# A nanobody against a C2H2-type domain-containing protein from the Terrabacteria group

The surface covered by this nanobody consisted of one face of a helix and the loops beside it, on a C2H2-type domain-containing protein from the Terrabacteria group. Leucine, alanine and tyrosine made the middle of the helix largely nonpolar, while glutamines and a glutamate lined its far end.

Target sequence: MCEHCRNIQTWRKFDALKDYLACIAYIQQLAEQGEFELMAEESTCSLEKVKTEDGWADEITAHTVRCKHCGQIFTCVINTWRGSGHFKKGKG

Starting nanobody: QWQLVESGGGLVQAGGSLRLSCTASGFTSDIYLTGWYRQTAGNEREWVAFIPINGPPNYADSVKGRFTISRDNAKNTVYLQMNSLKPEDTAVYYCATYAVEDYGYYTLEKYWGQGTPVTVSS

Predicted complex (target, then binder):
């Protein structure tokens, strides 16, 4: 695991929708810096449109991010019915 | 309407310090992350530091140990304390935020300030 991955903030538990929204802003910032790749094929929706005009895209929303230096996977998951979720290392 | 206003730029000698401020006002949506970028003539804008609303600060390697980003939520203001300044820190500094807009769907959008120039003389 590379030095960049060691310093990545994780969220063990989202306490509210705001935590998830802060997390996706964080992920987007990291992607813009060129350190991480958004894995569209392993994600349920894009970071730019996480809620559609018909409501949430899915009951479970997941965003998969891969470190461009070492390949370490991180997954942001939210259960939209429960308002619970996390951002952690590994597939999730 | 919404505004991001940077202040605190100026001319300072090498080794000196400046504190930049970025104050947000008029946003109807919530801001989730604020960052500082800088740009020199003929170059792309480069990331300097950012702070999520509920997370720790993050720094570019070139400024670690010298710059500190902090947030005062009561003032809707994010600060960049720049210490031990070097001539290579000379740039226009921009504040930017990520906010979530609701157009019937949630969209993550980035907003930029106008920039505040910083000159570090040798």
């Amino acid at each position: 695991m590379c030095e960049h991955c060691r310093n990545i903030q994780t969220w063990r538990k989202f306490d509210a929708l705001k935590d998830y929204l802060a997390c996706i802003a964080y992920i987007q910032q990291l992607a813009e810096q060129g350190e991480f790749e958004l894995m569209a094929e392993e994600s349920t929706c894009s970071l730019e449109k996480v809620k559609t005009e018909d409501g949430w895209a899915d009951e479970i929303t997941a965003h998969t991010v891969r470190c461009k230096h070492c390949g370490q996977i991180f997954t942001c998951v939210i259960n939209t019915w429960r308002g619970s979720g996390h951002f952690k290392k590994g597939k999730g | 309407q919404w505004q991001l206003v940077e202040s605190g730029g100026g001319l300072v000698q090498a080794g000196g310090s400046l504190r930049l401020s970025c104050t947000a006002s008029g946003f109807t949506s919530d801001i989730y992350l604020t960052g500082w970028y800088r740009q020199t003539a003929g170059n792309e804008r480069e990331w300097v530091a950012f702070i999520p609303i509920n997370g720790p600060p993050n720094y570019a390697d070139s400024v670690k140990g010298r710059f500190t980003i902090s947030r005062d939520n009561a003032k809707n203001t994010v600060y960049l304390q720049m210490n031990s300044l070097k001539p290579e820190d000379t740039a226009v500094y921009y504040c930017a935020t990520y906010a979530v807009e609701d157009y019937g769907y949630y969209t993550l959008e980035k907003y930029w300030g106008q920039g505040t120039p910083v000159t570090v003389s040798s």

All complexes were predicted, and effects on binding were inferred from scoring their interfaces, with nothing measured. Residues are numbered sequentially along each chain, not by an antibody scheme.

At the start, CDR1 and CDR2 lay mainly along the helix, and framework residues hydrogen-bonded to target Gln29 and Gln33. CDR3 reached from the helix to the loop around target Lys51. Each mutant was made from the best design so far and compared with it.

## P52L

Binder Pro52, in CDR2, rested against target Tyr26. With leucine in its place, the mutant ranked higher and became the best design so far. Leucine kept that contact and also reached target Trp11, suggesting that a longer nonpolar side chain suited the two aromatic rings. This apparently outweighed lost contacts with target Leu30 and Gln33.

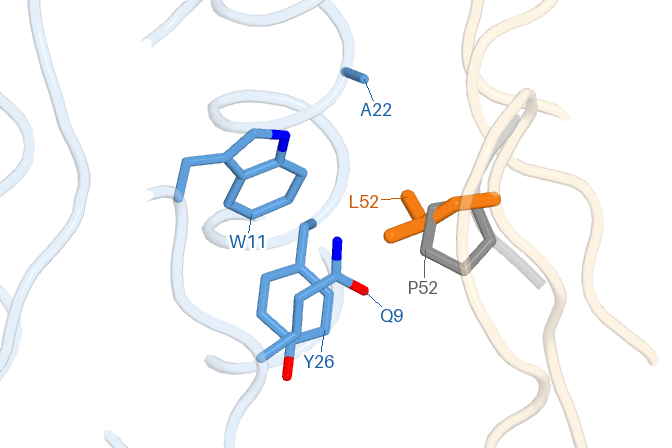
P52L near target Trp11 and Tyr26, with the old side chain gray, the new one orange and target residues blue. Dashes in these pictures mark polar contacts in a single prediction; the description keeps to bonds found in a majority of the models.

## Y106L

In CDR3, binder Tyr106 lay against target Lys51 and shared a backbone hydrogen bond with it. Leucine left the ranking essentially unchanged and was not kept. Both interactions survived, so neither seemed to need the aromatic ring.

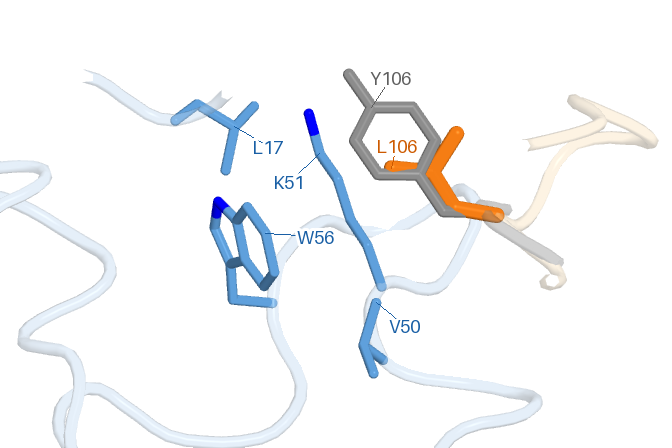
Y106L beside target Leu17, Val50, Lys51 and Trp56.

## Y98R+G104A

Two CDR3 residues changed together. Binder Tyr98 had covered target Ala25, Gln28 and Gln29 and hydrogen-bonded to Glu32, while binder Gly104 had paired with the backbone of target Glu53. The mutant was superior by the score, and both mutations were carried forward.

Arg98 stayed on the helix, forming a salt bridge with target Glu32 and a hydrogen bond to Gln29. Binder Tyr37 also gained a hydrogen bond to that glutamate. The backbone of binder Ala104 now bonded to target Lys51, while binder Tyr106 lost its backbone bond there. Arginine's charge and hydrogen-bond donors plausibly suited the polar end of the helix, but neither mutation was tested alone.

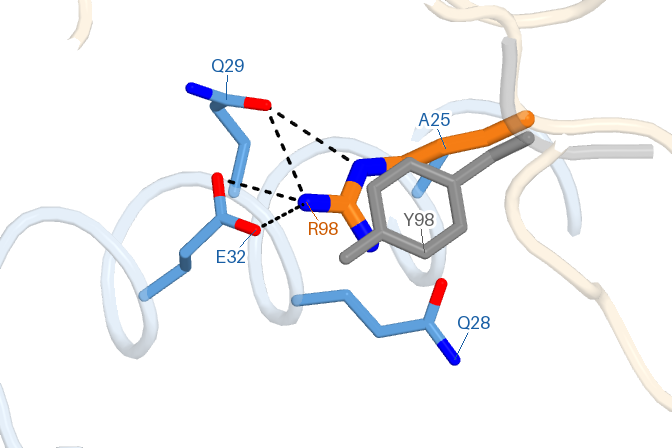
Y98R beside target Ala25, Gln28, Gln29 and Glu32.

## Y106G+T107I

Binder Tyr106 now sat among target Leu17, Leu21, Lys51 and Trp56, while its neighbour Thr107 only grazed target Glu48. Changing them to glycine and isoleucine made no clear difference, and the pair was set aside. Glycine vacated the patch, but Ile107 settled against target Leu21, Val50 and Trp56. One hydrophobic side chain probably compensated for the loss of another.

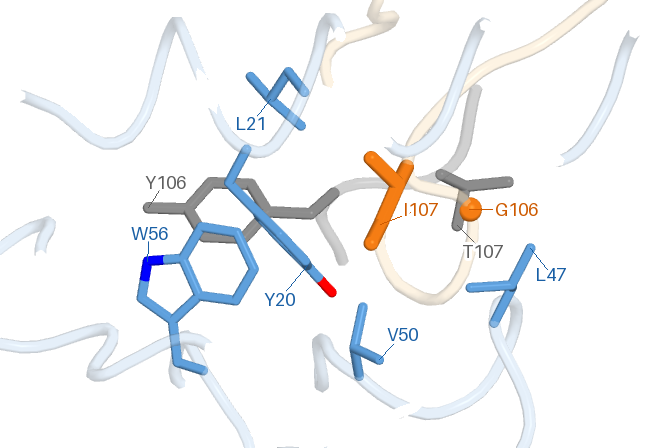
Y106G+T107I near target Leu21, Val50 and Trp56, with the old binder superimposed on the new pose.

## P56N+Y105W

Binder Pro56, in CDR2, just reached target Gln9, and binder Tyr105 lay along target Thr52 and Glu53, hydrogen-bonding to the latter. The double mutant ranked about level and was not adopted. Binder Asn56 and Asn54 both hydrogen-bonded to target Gln9, whereas Trp105 kept only its packing against target Glu53. Gains in CDR2 may have been cancelled by losses in CDR3.

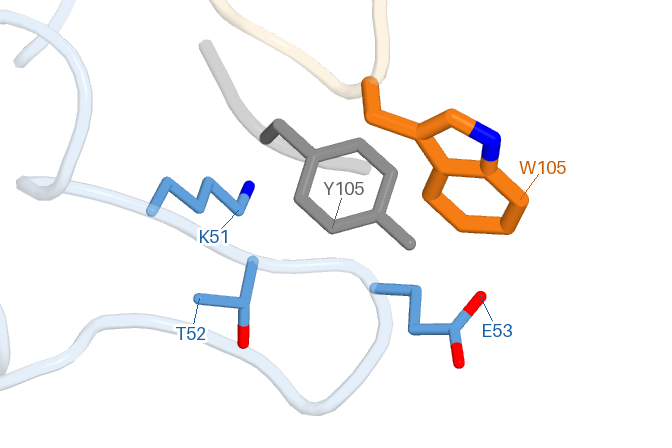
Y105W beside target Lys51, Thr52 and Glu53.

## L108K

Binder Leu108, in CDR3, leaned on target Ile24 and Ala25. Substituting lysine was expected to hurt binding, so leucine stayed. The lysine made only glancing contact with target Gln28 and Glu48, and several other CDR3 contacts disappeared. Its charged tip was probably a poor match for this nonpolar stretch of helix.

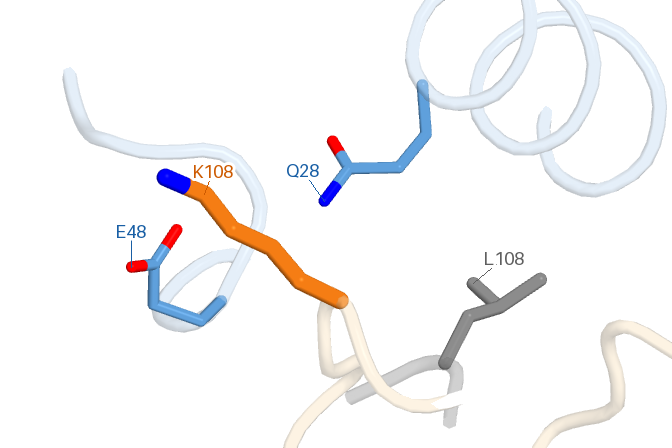
L108K near target Gln28 and Glu48, with the old binder superimposed on the new pose.

## Y32L

In CDR1, binder Tyr32 covered target Lys18, Leu21 and Ala22. The leucine mutant was comparable by the score and was not retained. It still met target Leu21 and Ala22 and exchanged Lys18 for Ala25, suggesting that an aliphatic side chain could cover this surface about as well as a ring.

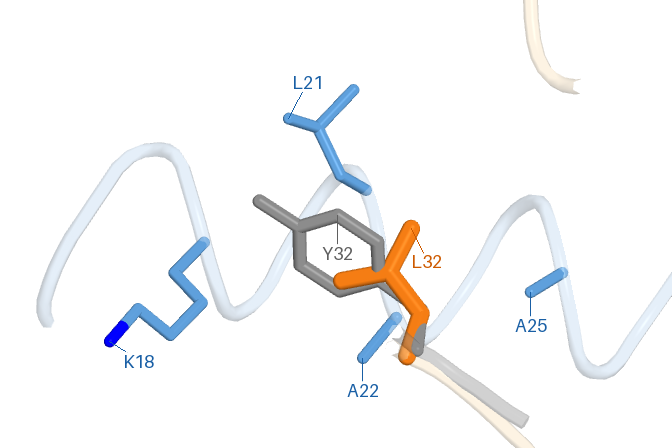
Y32L beside target Lys18, Leu21, Ala22 and Ala25.

## L52I

Binder Leu52 spanned target Trp11 and Tyr26. Its isomer isoleucine ranked about the same, leaving leucine in place. Isoleucine held on to target Tyr26 and touched Ala22 instead of Trp11, apparently an even trade of nonpolar contacts.

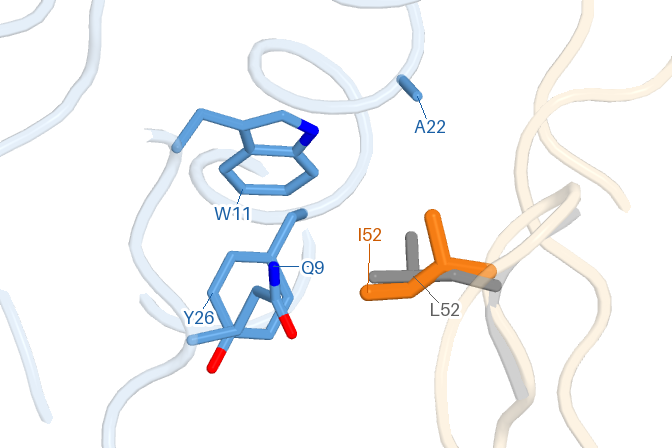
L52I among target Gln9, Trp11, Ala22 and Tyr26.

## T107Y

Binder Thr107 had only marginal contact with target Glu48. Tyrosine was expected neither to help nor to hurt, and was not kept. The ring made fuller contact with that glutamate, but covering a charged side chain probably offered little reward.

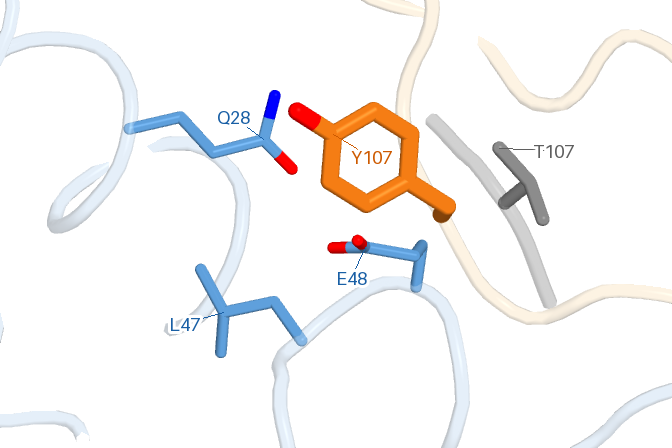
T107Y near target Gln28, Leu47 and Glu48.

## L33Y+N54I

Binder Leu33, in CDR1, fitted against target Ala25 and Gln29, while Asn54, in CDR2, brushed target Asp19. The mutant ranked far lower and was discarded. It could not be placed reliably on the target, so there were no new contacts to interpret. Tyrosine may have been too bulky so close to the helix, although N54I could also have been responsible.

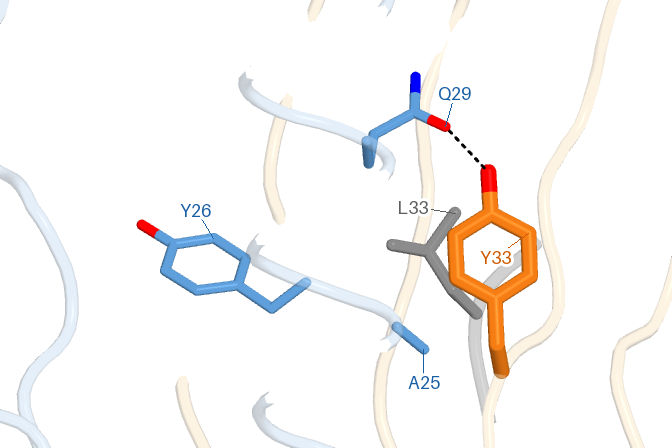
L33Y with target Ala25, Tyr26 and Gln29.

## I53M

Binder Ile53, in CDR2, lay just within reach of target Ala22. Methionine was neutral by the score and was not carried forward. It extended to target Lys18, a flexible side chain that may have offered little to grip.

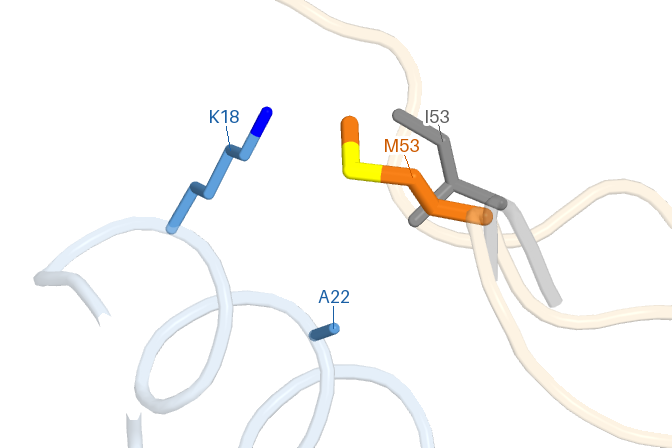
I53M beside target Lys18 and Ala22.

## Y32G+A104K

These mutations removed the ring of binder Tyr32 from target Lys18, Leu21 and Ala22, and replaced binder Ala104, whose backbone bonded to target Lys51. The mutant was far inferior by the score and was dropped. The nanobody adopted a different pose, in which neither new residue touched the target consistently. Lost helix coverage and repulsion between the new lysine and target Lys51 were both plausible causes.

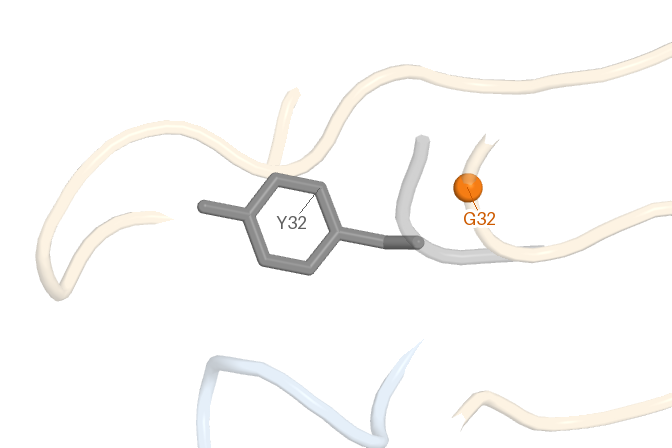
Y32G, with the old binder superimposed on the new pose and no target residue near enough to draw.

## Y32D+F50T

Binder Tyr32 lay over target Lys18, Leu21 and Ala22, and Phe50, in CDR2, over target Tyr26, Gln29 and Gln33. Replacing them with aspartate and threonine was expected to hurt binding greatly, and neither change was kept. No dependable arrangement of the complex emerged. Exchanging two rings for small polar groups probably removed too much nonpolar surface, though the share of each was unknown.

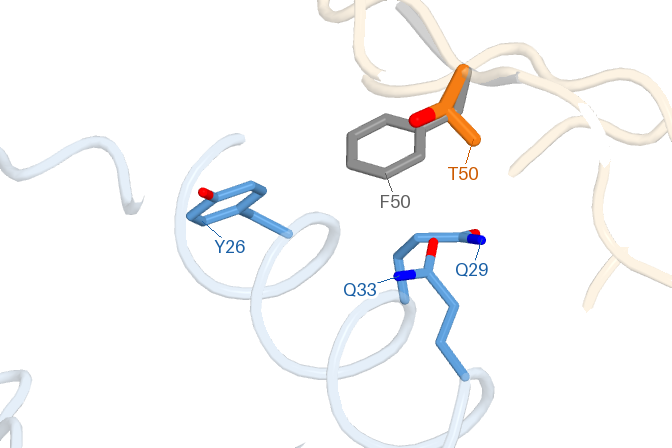
F50T near target Tyr26, Gln29 and Gln33, with the mutant superimposed on the earlier design's pose.

## E101K+Y106L

Binder Glu101, in CDR3, had no consistent partner, whereas Tyr106 occupied the patch formed by target Leu17, Leu21, Lys51 and Trp56. This mutant ranked higher and became the best design so far.

Leu106 touched the same target residues, and Lys101 likewise found no lasting partner, so the contacts did not explain the gain. Reversing the charge may have suited the target's acidic residues, or leucine may have fitted the patch better. Y106L alone had been neutral, but that was before Y98R+G104A altered the CDR3 contacts, so the credit could not be assigned.

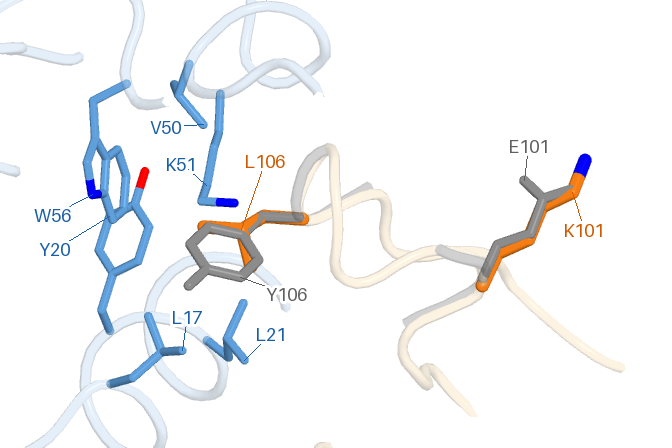
E101K+Y106L, with target Leu17, Leu21, Lys51 and Trp56.

## V100T+L106F

Binder Val100, in CDR3, touched target Leu21, and binder Leu106 met target Leu17, Leu21, Lys51 and Trp56. With threonine and phenylalanine, the mutant was inferior by the score and was rejected. Phe106 kept the same partners, but Thr100 nearly lost target Leu21, and binder Ala104 lost its hydrogen bond to target Lys51. A hydroxyl beside a nonpolar surface may have been costly, or the larger ring may have shifted the loop.

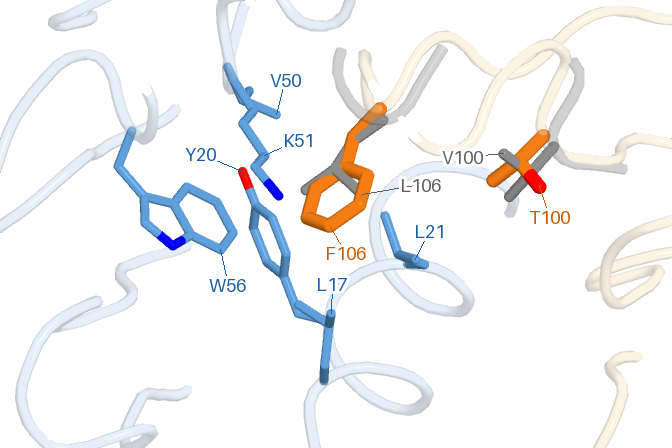
V100T+L106F near target Leu17, Leu21, Lys51 and Trp56.

## F50L+L52D

Binder Phe50 and Leu52 shared target Tyr26, with the former also covering target Gln29 and Gln33 and the latter target Trp11. The double mutant ranked much lower and was abandoned. Leu50 retained only target Gln29, and Asp52 merely skimmed target Gln9, Trp11 and Tyr26. Together, a smaller side chain and a carboxylate probably dismantled the hydrophobic cluster around the target's rings.

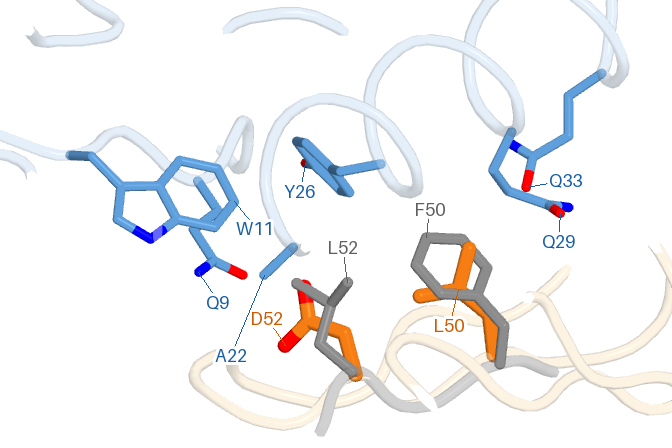
F50L+L52D near target Trp11, Tyr26, Gln29 and Gln33.

## N54Y

Binder Asn54 by now lightly touched target Lys18. Tyrosine produced no appreciable change in rank and was not adopted. Its ring hovered near target Gln9, Lys18, Asp19 and Ala22, and binder Asp30 gained a salt bridge to target Lys18. These interactions may have been too loose or exposed to matter.

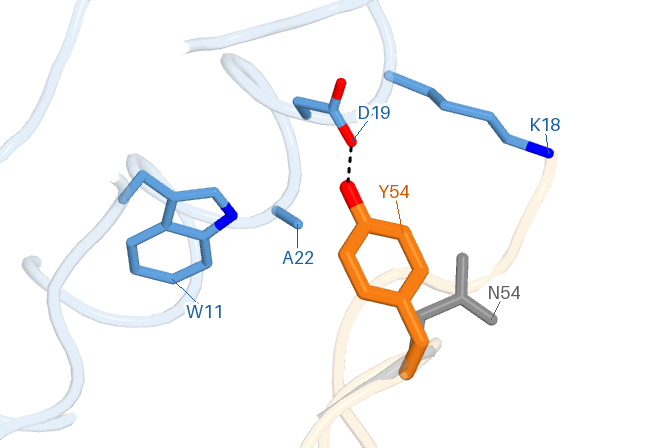
N54Y near target Trp11, Lys18, Asp19 and Ala22.

## R98L+L106Y

Binder Arg98 bonded to target Gln29 and Glu32 while lying across Ala25 and Gln28, and binder Leu106 contacted target Leu17, Leu21, Lys51 and Trp56. Introducing leucine at 98 and restoring tyrosine at 106 was expected to hurt, and the pair was not kept. Leu98 touched only target Ala25, while Tyr106 preserved the partners at its site. Losing the salt bridge and hydrogen bond was a likely cause, though the reversion may have contributed.

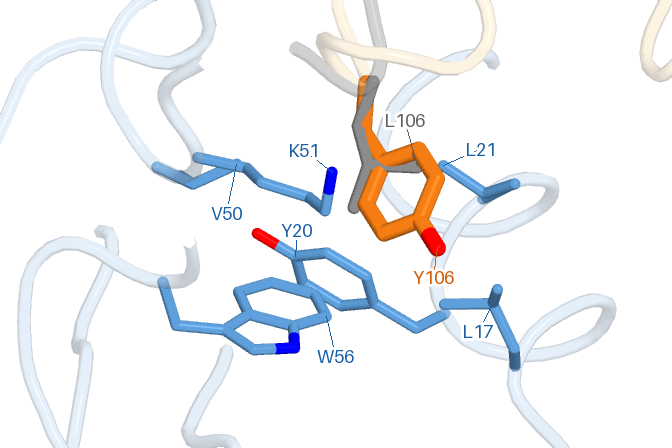
L106Y among target Leu17, Leu21, Lys51 and Trp56.

## The final design: P52L+Y98R+E101K+G104A+Y106L

The best design overall was the one reached with E101K+Y106L. It ranked far higher than the starting nanobody, and its interface was predicted with confidence.

Final sequence: QWQLVESGGGLVQAGGSLRLSCTASGFTSDIYLTGWYRQTAGNEREWVAFILINGPPNYADSVKGRFTISRDNAKNTVYLQMNSLKPEDTAVYYCATRAVKDYAYLTLEKYWGQGTPVTVSS

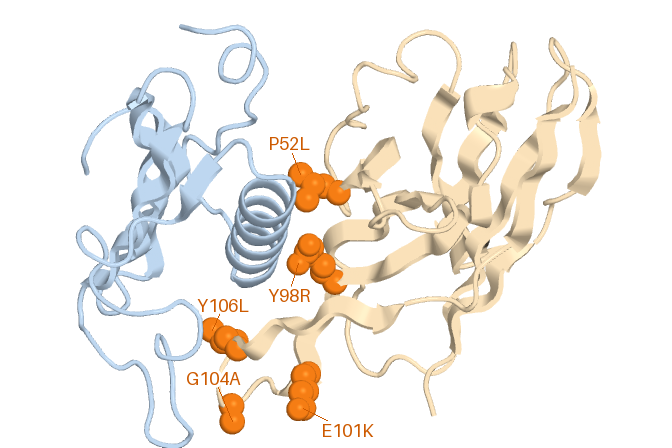
The whole final complex, with the target pale blue, the binder pale orange and side chains that differ from the start as orange spheres.

## What this target wants from a binder

The predictions favored nonpolar coverage of the helix and its flanks. On the binder, this meant tyrosine or leucine at 32 over target Leu21 and Ala22, and Phe50 with leucine or isoleucine at 52 around target Tyr26. Binder Leu108 covered target Ile24. Binder Leu33 and Val100 completed the surface, although they, like Phe50, were changed only in pairs. The patch around target Leu21 and Trp56 accepted a hydrophobic CDR3 side chain, Leu106 in the best design.

At the polar end of the helix, the favored design offered Arg98 and Tyr37 to target Gln29 and Glu32, with binder Lys110 also pairing with the glutamate. It carried Lys101 and Ala104 as well, whose separate contributions remained unresolved.

The predictions disfavored mutants that put charged or small polar residues in place of the nonpolar contacts, as well as pairs that stripped binder position 32, enlarged 33 or removed Arg98. Larger side chains at binder positions 53, 54 and 107 brought no predicted benefit.